The target was an HTH arsR-type domain-containing protein from a Chloroflexota bacterium.

Target sequence: MADIALFGESAVRRQILRTFFARPGIVRHVRELARELGWSATIVGQELDRLERTGILTSERIGRARRYRIDEQSPIASEIRSLVQKTIGIEARIRDTIADLPGIDEAFLYGSYARGDERSTSDLDLFVIGPVDQELLSERLTEAERELGRDINVASYERGELERLRTEGDLFIEQVFDGARVPLISRQATT

Starting nanobody, numbered sequentially along its chain: EVQLQESGGGLVQAGGSLRLSCAASGRTSFVRVMGWFRQAPGKEREFVAEIRLTTESIYYADSVKGRFTISRDNAKNTVYLQMNSLKPEDTAVYYCAARDMFKPHYDYWGQGTQVTVSS

Predicted starting complex, target first:
Amino acid sequence: MADIALFGESAVRRQILRTFFARPGIVRHVRELARELGWSATIVGQELDRLERTGILTSERIGRARRYRIDEQSPIASEIRSLVQKTIGIEARIRDTIADLPGIDEAFLYGSYARGDERSTSDLDLFVIGPVDQELLSERLTEAERELGRDINVASYERGELERLRTEGDLFIEQVFDGARVPLISRQATT
Amino acid sequence: EVQLQESGGGLVQAGGSLRLSCAASGRTSFVRVMGWFRQAPGKEREFVAEIRLTTESIYYADSVKGRFTISRDNAKNTVYLQMNSLKPEDTAVYYCAARDMFKPHYDYWGQGTQVTVSS
């Protein structure tokens, strides 16, 4: 429902935004995108024009074709990216895919995505805390991987195991918790 | 765990073709990437090609682009390497390798199959 409140009821607009924000460097022609999404070129072209006029996308002519991409020069580009990711994009898809799995106490993204320096071919790094069933987790994340077009690598720890590794000064654990993280699931544990 | 079995190696003349196969068995549900590496005598193992099983993205080493093609059979947990326009410098033991979702590196390796390209 937040996606409708923020982006309106246009299914084609949400699909276009999801496409361009799936990873860095996405570029598309109108006809190419219409074929991918299953909409007419007229409908897709109208939405691309709207998104360009509002400053979300930009285009350039190469030969006789017009190619669209995210307008990285927009003063609100980072805010739009964050909203897309948290409502209809990478963060929302992963969160929603795993939110009902038993045993997840916390989950967050780390690595290049969380630092904001990812490349279009970069994997997504997911950290999960809790006694989650790895078979169920793998099955759910397979659907997210297909939808996002990016592989998801998982570091999964039960809380006691994690506390022990932190006390021991494990280099990987220290690097993850000292670095940038994007929370997806945060469940408070109170004794 | 995951077992990998290569087949299809052999002796071939320069300019010829071979097709390697790699069958995965065991606990394959976590496997996300399968690929091929090769090692010539006295050299370090080098990357050749990989296919990401969920997204179907494919990557090649520069030395084999345009000559080698990696593919998979979705029904059989099998990955293929079609090697065309073979050169003597392609002579090596070819290894199938796999990586699962929970591991950062290729942790599963086949025993290797010899490919020899004669001039």

The structures and binding outcomes described here were all predicted by computation, and none was measured.

## Serine 57 to lysine

The binder's Ser57, a CDR2 residue with no lasting contact with the target, was changed to lysine. The variant was predicted to bind better and became the working design. Lys57 formed a hydrogen bond to the backbone of Gly149 in a target loop, probably because its long side chain could cross a gap that serine could not.

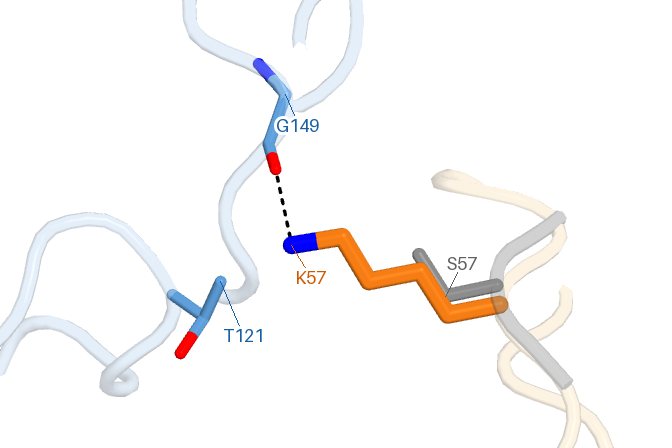
Serine 57 to lysine is shown near target Thr121 and Gly149, with the old side chain in gray, the new one in orange and target residues in blue. The close-ups each come from a single predicted structure, whose polar contacts are dashed; the description keeps to bonds found in a majority of the models.

## Valine 33 to alanine and tyrosine 106 to leucine

The binder's Val33 in CDR1, which grazed target Asp151, became alanine, while Tyr106 in CDR3, which had no regular partner on the target, became leucine. Predicted binding was far worse, and the pair was discarded. No reliable bound arrangement emerged, and this variant alone could not show which mutation was responsible.

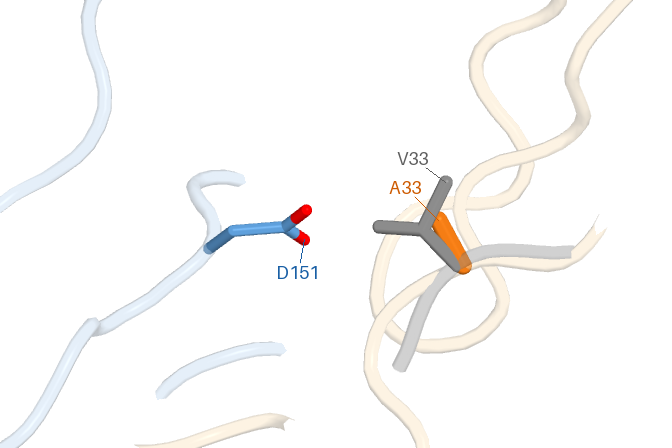
Valine 33 to alanine is shown near target Asp151, with the variant superimposed on the earlier pose.

## Threonine 54 to leucine

Leucine replaced Thr54 in CDR2, which lay against Glu145 and Arg146 on a target helix. This variant was predicted to bind worse, so threonine stayed. Leu54 rested on target Thr142 and Glu145, but hydrogen bonds were lost from binder Arg32 to the backbone of target Ser138 and from binder Thr55 to target Asp151. Leucine branches farther from the backbone than threonine does, and that shape may have disturbed its neighbors.

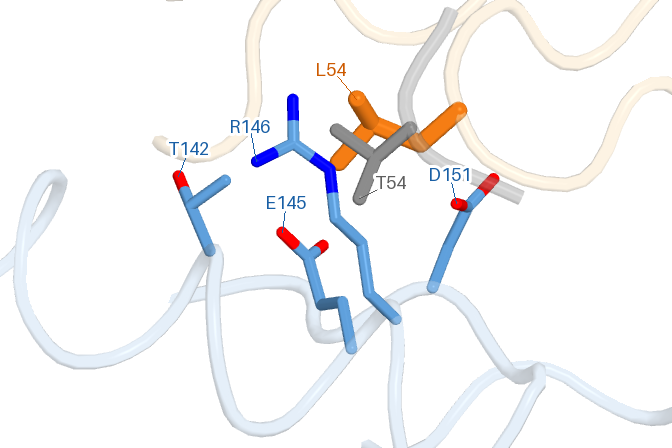
Threonine 54 to leucine is shown with target Thr142, Glu145, Arg146 and Asp151.

## Phenylalanine 102 to histidine

Phe102 in CDR3, nestled against target Gln134, Leu137, Val154 and Ser156, was mutated to histidine. The result was predicted to bind far worse and was dropped. The binder could no longer be placed with confidence. Histidine's smaller, more polar ring was probably a poor match for the nonpolar surface of the target's leucine and valine.

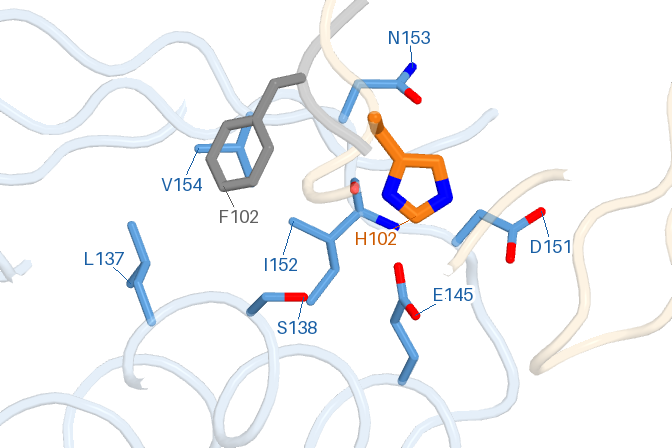
Phenylalanine 102 to histidine is shown among target residues including Leu137, Ser138 and Val154.

## Phenylalanine 30 to tyrosine and threonine 54 to arginine

Tyrosine replaced Phe30 in CDR1, which covered target Gln134, Glu135 and Ser138, and arginine replaced Thr54, beside target Glu145 and Arg146. The combination was rejected with far worse predicted binding. Without a trustworthy complex, the cause remained open: the added hydroxyl might have been hard to accommodate, or the arginine too long and too close to the positive charge of target Arg146.

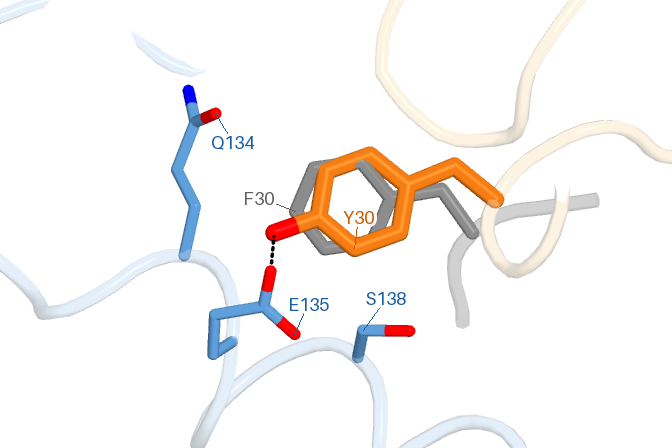
Phenylalanine 30 to tyrosine is shown against target Gln134, Glu135 and Ser138.

## Phenylalanine 102 to methionine

The binder's Phe102, seated on the target patch around Leu137 and Val154, was changed to methionine. Predicted binding fell steeply, and phenylalanine was retained. No convincing pose was found. Since methionine is also hydrophobic, the site seemed to need more than nonpolar character, perhaps the breadth and rigidity of a six-membered aromatic ring.

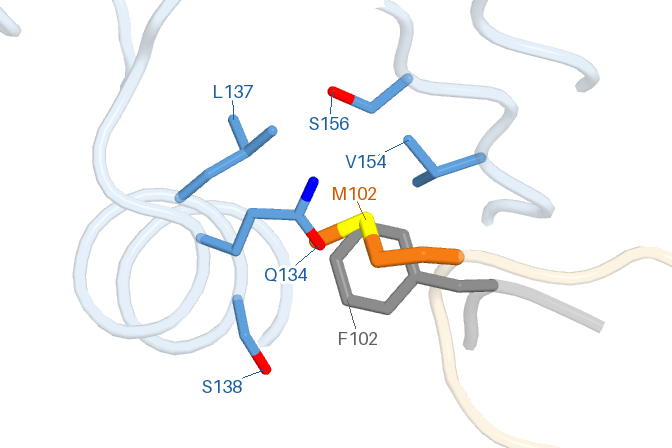
Phenylalanine 102 to methionine is shown with target Gln134, Leu137, Ser138, Val154 and Ser156.

## Tyrosine 106 to leucine

The binder's Tyr106, which did not consistently touch the target, was changed to leucine on its own. The variant was predicted to bind better and took over as the working design, alongside the earlier Lys57.

Leu106 made no steady contact either. However, binder Arg32 now lay against target Glu145 and binder Pro104 against target Asn153, although binder Thr55 lost its hydrogen bond to target Asp151. The benefit was presumably indirect, perhaps through the way CDR3 settled. It also pointed to valine 33 to alanine, alone or in combination, as the problem in the earlier pair.

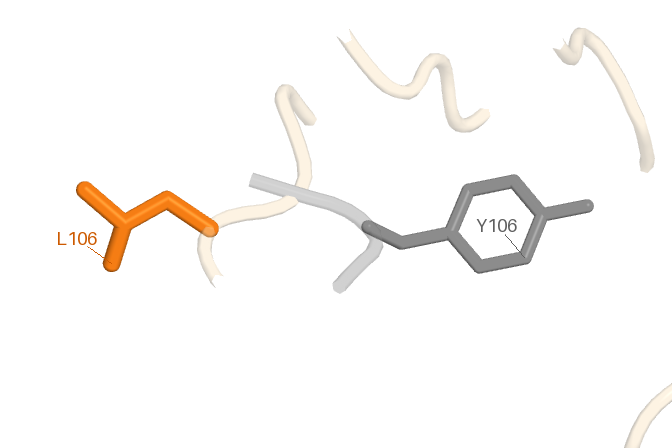
Tyrosine 106 to leucine is shown with the old binder superimposed on the new pose and no target residue near enough to draw.

## Phenylalanine 30 to glutamate and arginine 32 to glutamine

In CDR1, glutamate replaced Phe30 and glutamine replaced Arg32. The phenylalanine had covered target Gln134, Glu135 and Ser138, while the arginine had hydrogen-bonded to target Ser138 and Thr142 and formed a salt bridge with Glu145. This variant was predicted to bind far worse and was not kept.

The binder shifted, leaving Glu30 without a steady partner and Gln32 bonded to the backbone of target Ile152. Binder Arg52 lost its salt bridge to target Asp123 and gained one to Glu145. Removing both a ring and a positive charge probably loosened the hold on this acidic helix, though the two effects could not be separated.

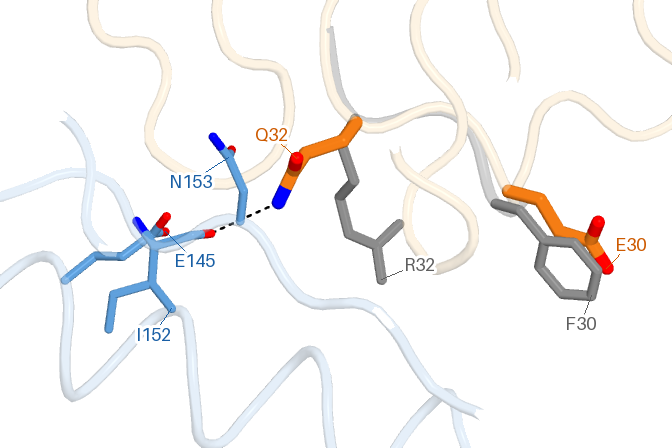
Phenylalanine 30 to glutamate and arginine 32 to glutamine are shown with target Glu145, Ile152 and Asn153, the old binder overlaid on the new pose.

## Threonine 54 to phenylalanine and lysine 57 to arginine

The binder's Thr54, now against target Thr142, Glu145 and Arg146, became phenylalanine, and Lys57, bonded to the backbone of target Gly149, became arginine. Binding was predicted to be far worse, so the working design stood. Arg57 formed a salt bridge with target Asp151, but Phe54 only brushed the helix. Binder Ser29 and Arg32 lost their hydrogen bonds to target Glu135 and Ser138, respectively. Either the bulky ring or the new charge pair could have drawn CDR1 out of place.

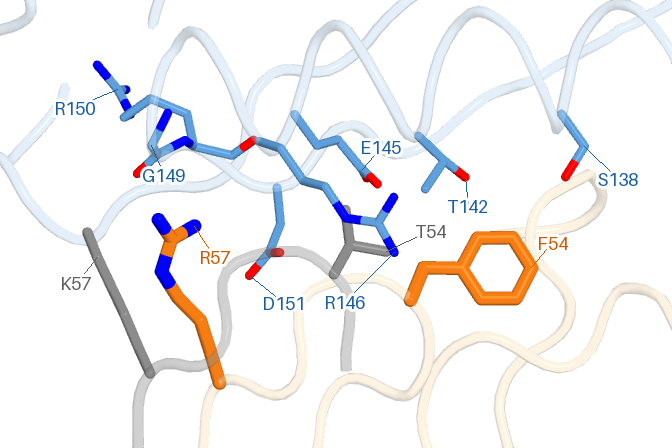
Threonine 54 to phenylalanine and lysine 57 to arginine are shown with target residues including Thr142, Glu145, Gly149 and Asp151.

## Arginine 99 to glutamate

Glutamate replaced Arg99 in CDR3, which had paired with target Asp123 in the starting complex but had no stable contact in the working design. The charge reversal gave far worse predicted binding and was abandoned. There was no dependable pose to inspect, but repulsion from the target's Asp123 was a plausible cause.

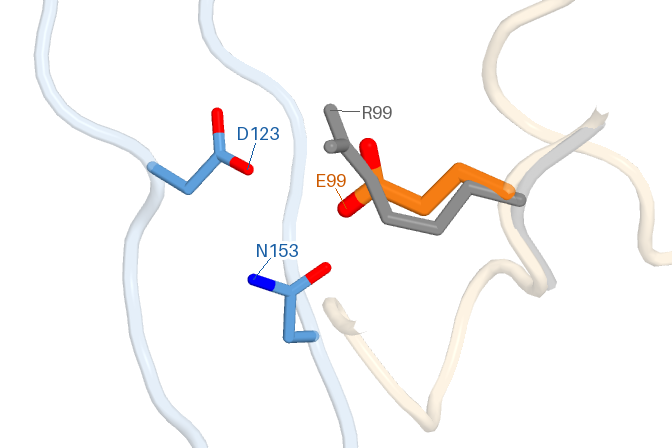
Arginine 99 to glutamate is shown near target Asp123 and Asn153, with the variant overlaid on the earlier pose.

## Threonine 54 to lysine

The binder's Thr54, in contact with target Thr142, Glu145 and Arg146, was mutated to lysine. The variant was predicted to bind far worse and was set aside. Lys54 made a salt bridge with target Glu145, but hydrogen bonds disappeared from binder Ser29 to target Glu135 and from binder Arg32 to target Thr142 and the Ser138 backbone. The lysine may have competed with Arg32 for the same part of the helix.

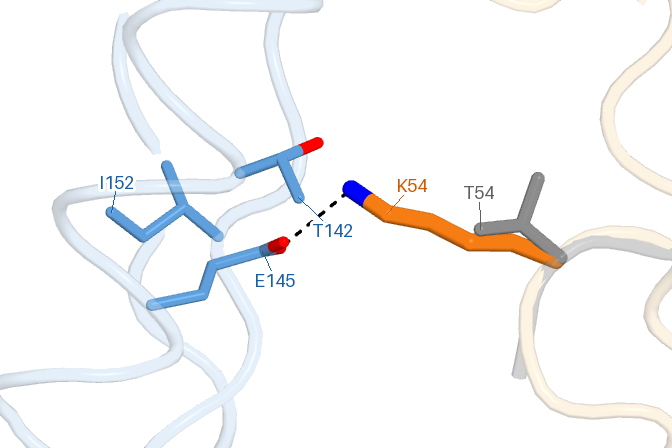
Threonine 54 to lysine is shown with target Thr142, Glu145 and Ile152, the old binder superimposed on the new pose.

## Threonine 54 to isoleucine and threonine 55 to valine

In CDR2, isoleucine replaced Thr54, which touched target Thr142, Glu145 and Arg146, and valine replaced Thr55, which touched target Gly149 and Arg150. Together they improved predicted binding, and both entered the working design.

Ile54 rested on target Thr142, and Val55 reached target Glu145 while keeping the loop contacts. Binder Met101 ceased to pack against target Val154. Both new residues share threonine's branch at the beta carbon, so they may have preserved the local shape while adding nonpolar surface. Neither was tested alone.

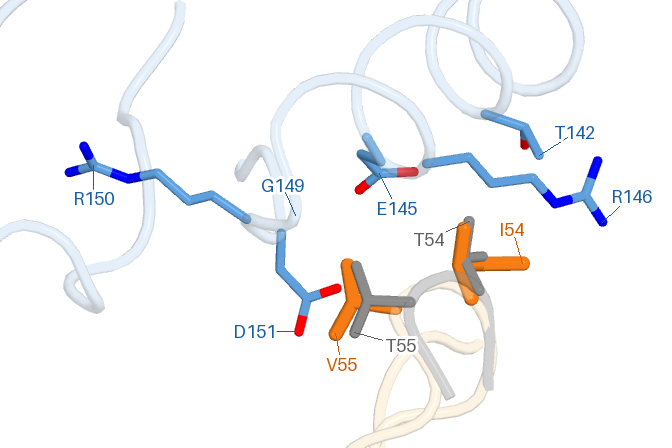
Threonine 54 to isoleucine and threonine 55 to valine are shown with target residues including Thr142, Glu145, Gly149 and Arg150.

## Phenylalanine 30 to asparagine and arginine 52 to histidine

The binder's Phe30, lying over target Gln134, Glu135 and Ser138, became asparagine. Arg52 in CDR2, salt-bridged to target Asp123 and Asp151, became histidine. This pair was predicted to bind worse and was not carried forward. Asn30 hydrogen-bonded to target Ser138 and His52 to target Asp151, while binder Lys57 approached the like charge of target Arg23. The new hydrogen bonds apparently did not repay the lost packing and salt bridges.

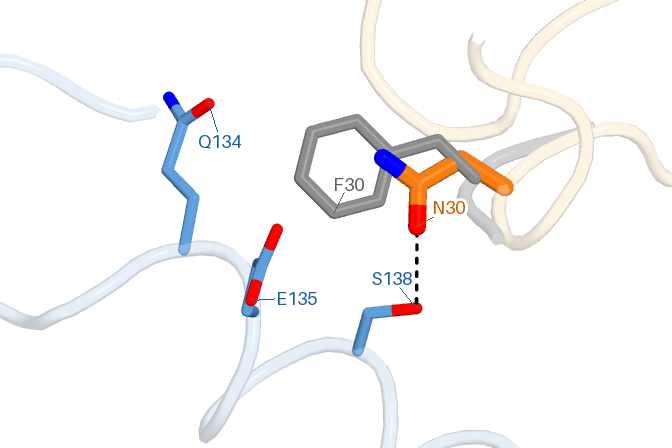
Phenylalanine 30 to asparagine is shown beside target Gln134, Glu135 and Ser138.

## Serine 29 to arginine and phenylalanine 102 to tyrosine

Arginine replaced Ser29 in CDR1, which hydrogen-bonded to target Glu135 and, through its backbone, to Ser138. Tyrosine replaced Phe102 on the target patch around Leu137 and Val154. Predicted binding was essentially unchanged, and neither mutation was adopted.

Arg29 formed a salt bridge with target Glu135, and Tyr102 lay against target Gln134 and Val154, bonding to the backbone of the former. Binder Lys57 gained a hydrogen bond to the backbone of target Glu36, but binder Arg32 lost its bonds to target Ser138. Gains and losses may have canceled.

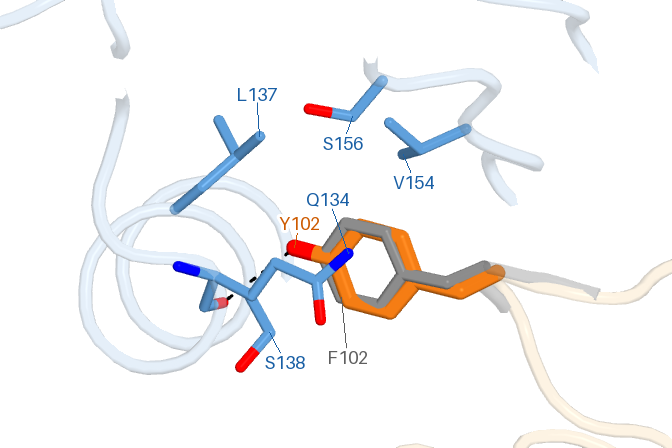
Phenylalanine 102 to tyrosine is shown with target Gln134, Leu137, Ser138, Val154 and Ser156.

## Lysine 103 to arginine

Lys103 in CDR3, which had no persistent target contact, was changed to arginine. The variant was predicted to bind about as well as the working design, which kept its lysine. Arg103 found no steady partner either, so exchanging one positive side chain for another probably mattered little here.

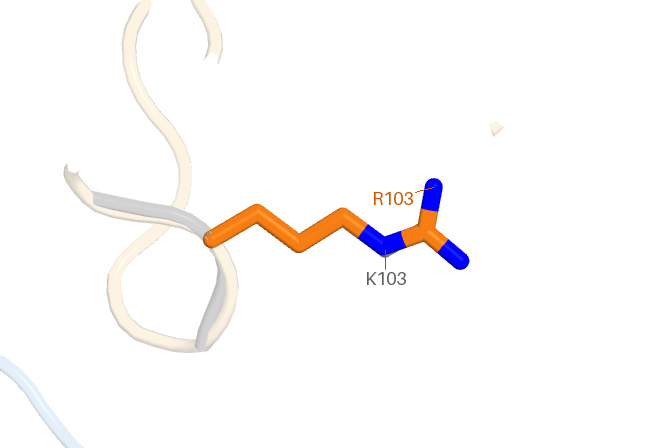
Lysine 103 to arginine is shown with no target residue close enough to draw.

## Aspartate 100 to tyrosine and lysine 103 to arginine

Tyrosine replaced Asp100 and arginine replaced Lys103, both CDR3 residues without steady target contacts. Predicted binding worsened, and the variant was dropped. Tyr100 did not engage the target, and Arg103 only skimmed target Val154. Binder Met101 regained its packing on that valine, while binder Arg32 lost its bond to the backbone of target Ser138. Because Arg103 alone had been neutral, the tyrosine was the likelier cause, though the contacts did not clearly explain why.

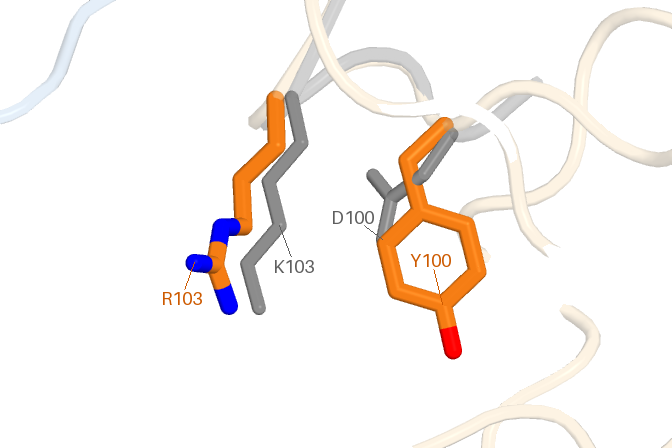
Aspartate 100 to tyrosine and lysine 103 to arginine are shown with no target residue near enough to include.

## The final design

The best design carried threonine 54 to isoleucine, threonine 55 to valine, serine 57 to lysine and tyrosine 106 to leucine. It was predicted to bind far better than the starting nanobody, and its interface was modeled with confidence.

Final sequence: EVQLQESGGGLVQAGGSLRLSCAASGRTSFVRVMGWFRQAPGKEREFVAEIRLIVEKIYYADSVKGRFTISRDNAKNTVYLQMNSLKPEDTAVYYCAARDMFKPHLDYWGQGTQVTVSS

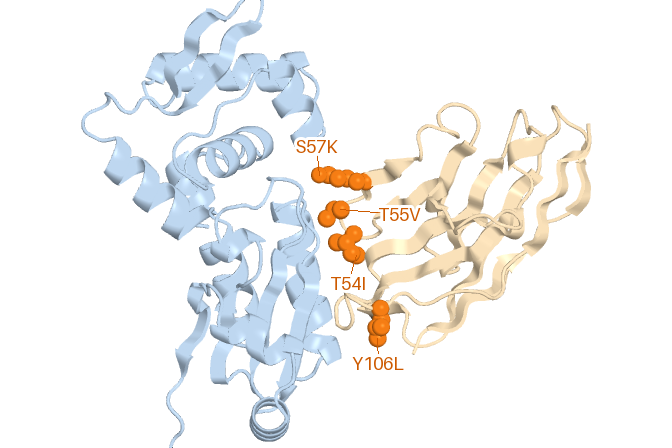
The whole final complex is shown with the target in pale blue, the binder in pale orange and the side chains that differ from the start as orange spheres.

## What the target wanted from a binder

Along the target helix from Gln134 to Arg146, the predictions favored a binder with phenylalanine at 30 for packing, a hydrogen-bonding side chain at 29, and arginine at 32 to engage target Ser138, Thr142 and Glu145. Between helix and strand, they favored a six-membered aromatic ring at binder position 102, next to Met101, which touched target Leu141 and paired backbone to backbone with target Val154.

In CDR2, the preferred combination was arginine at 52 facing target Asp123 and Asp151, nonpolar beta-branched residues at 54 and 55, and lysine at 57, long enough to reach the target backbone. Leucine at binder position 106 helped without direct contact.

The predictions disfavored leucine or lysine at binder position 54, histidine or methionine at 102, and a negative charge at 99. Paired mutations cast less certain doubt on arginine or phenylalanine at 54, polar replacements at 30, alanine at 33 and tyrosine at 100. No new salt bridge improved predicted binding when it came at the expense of CDR1's hydrogen bonds to the helix.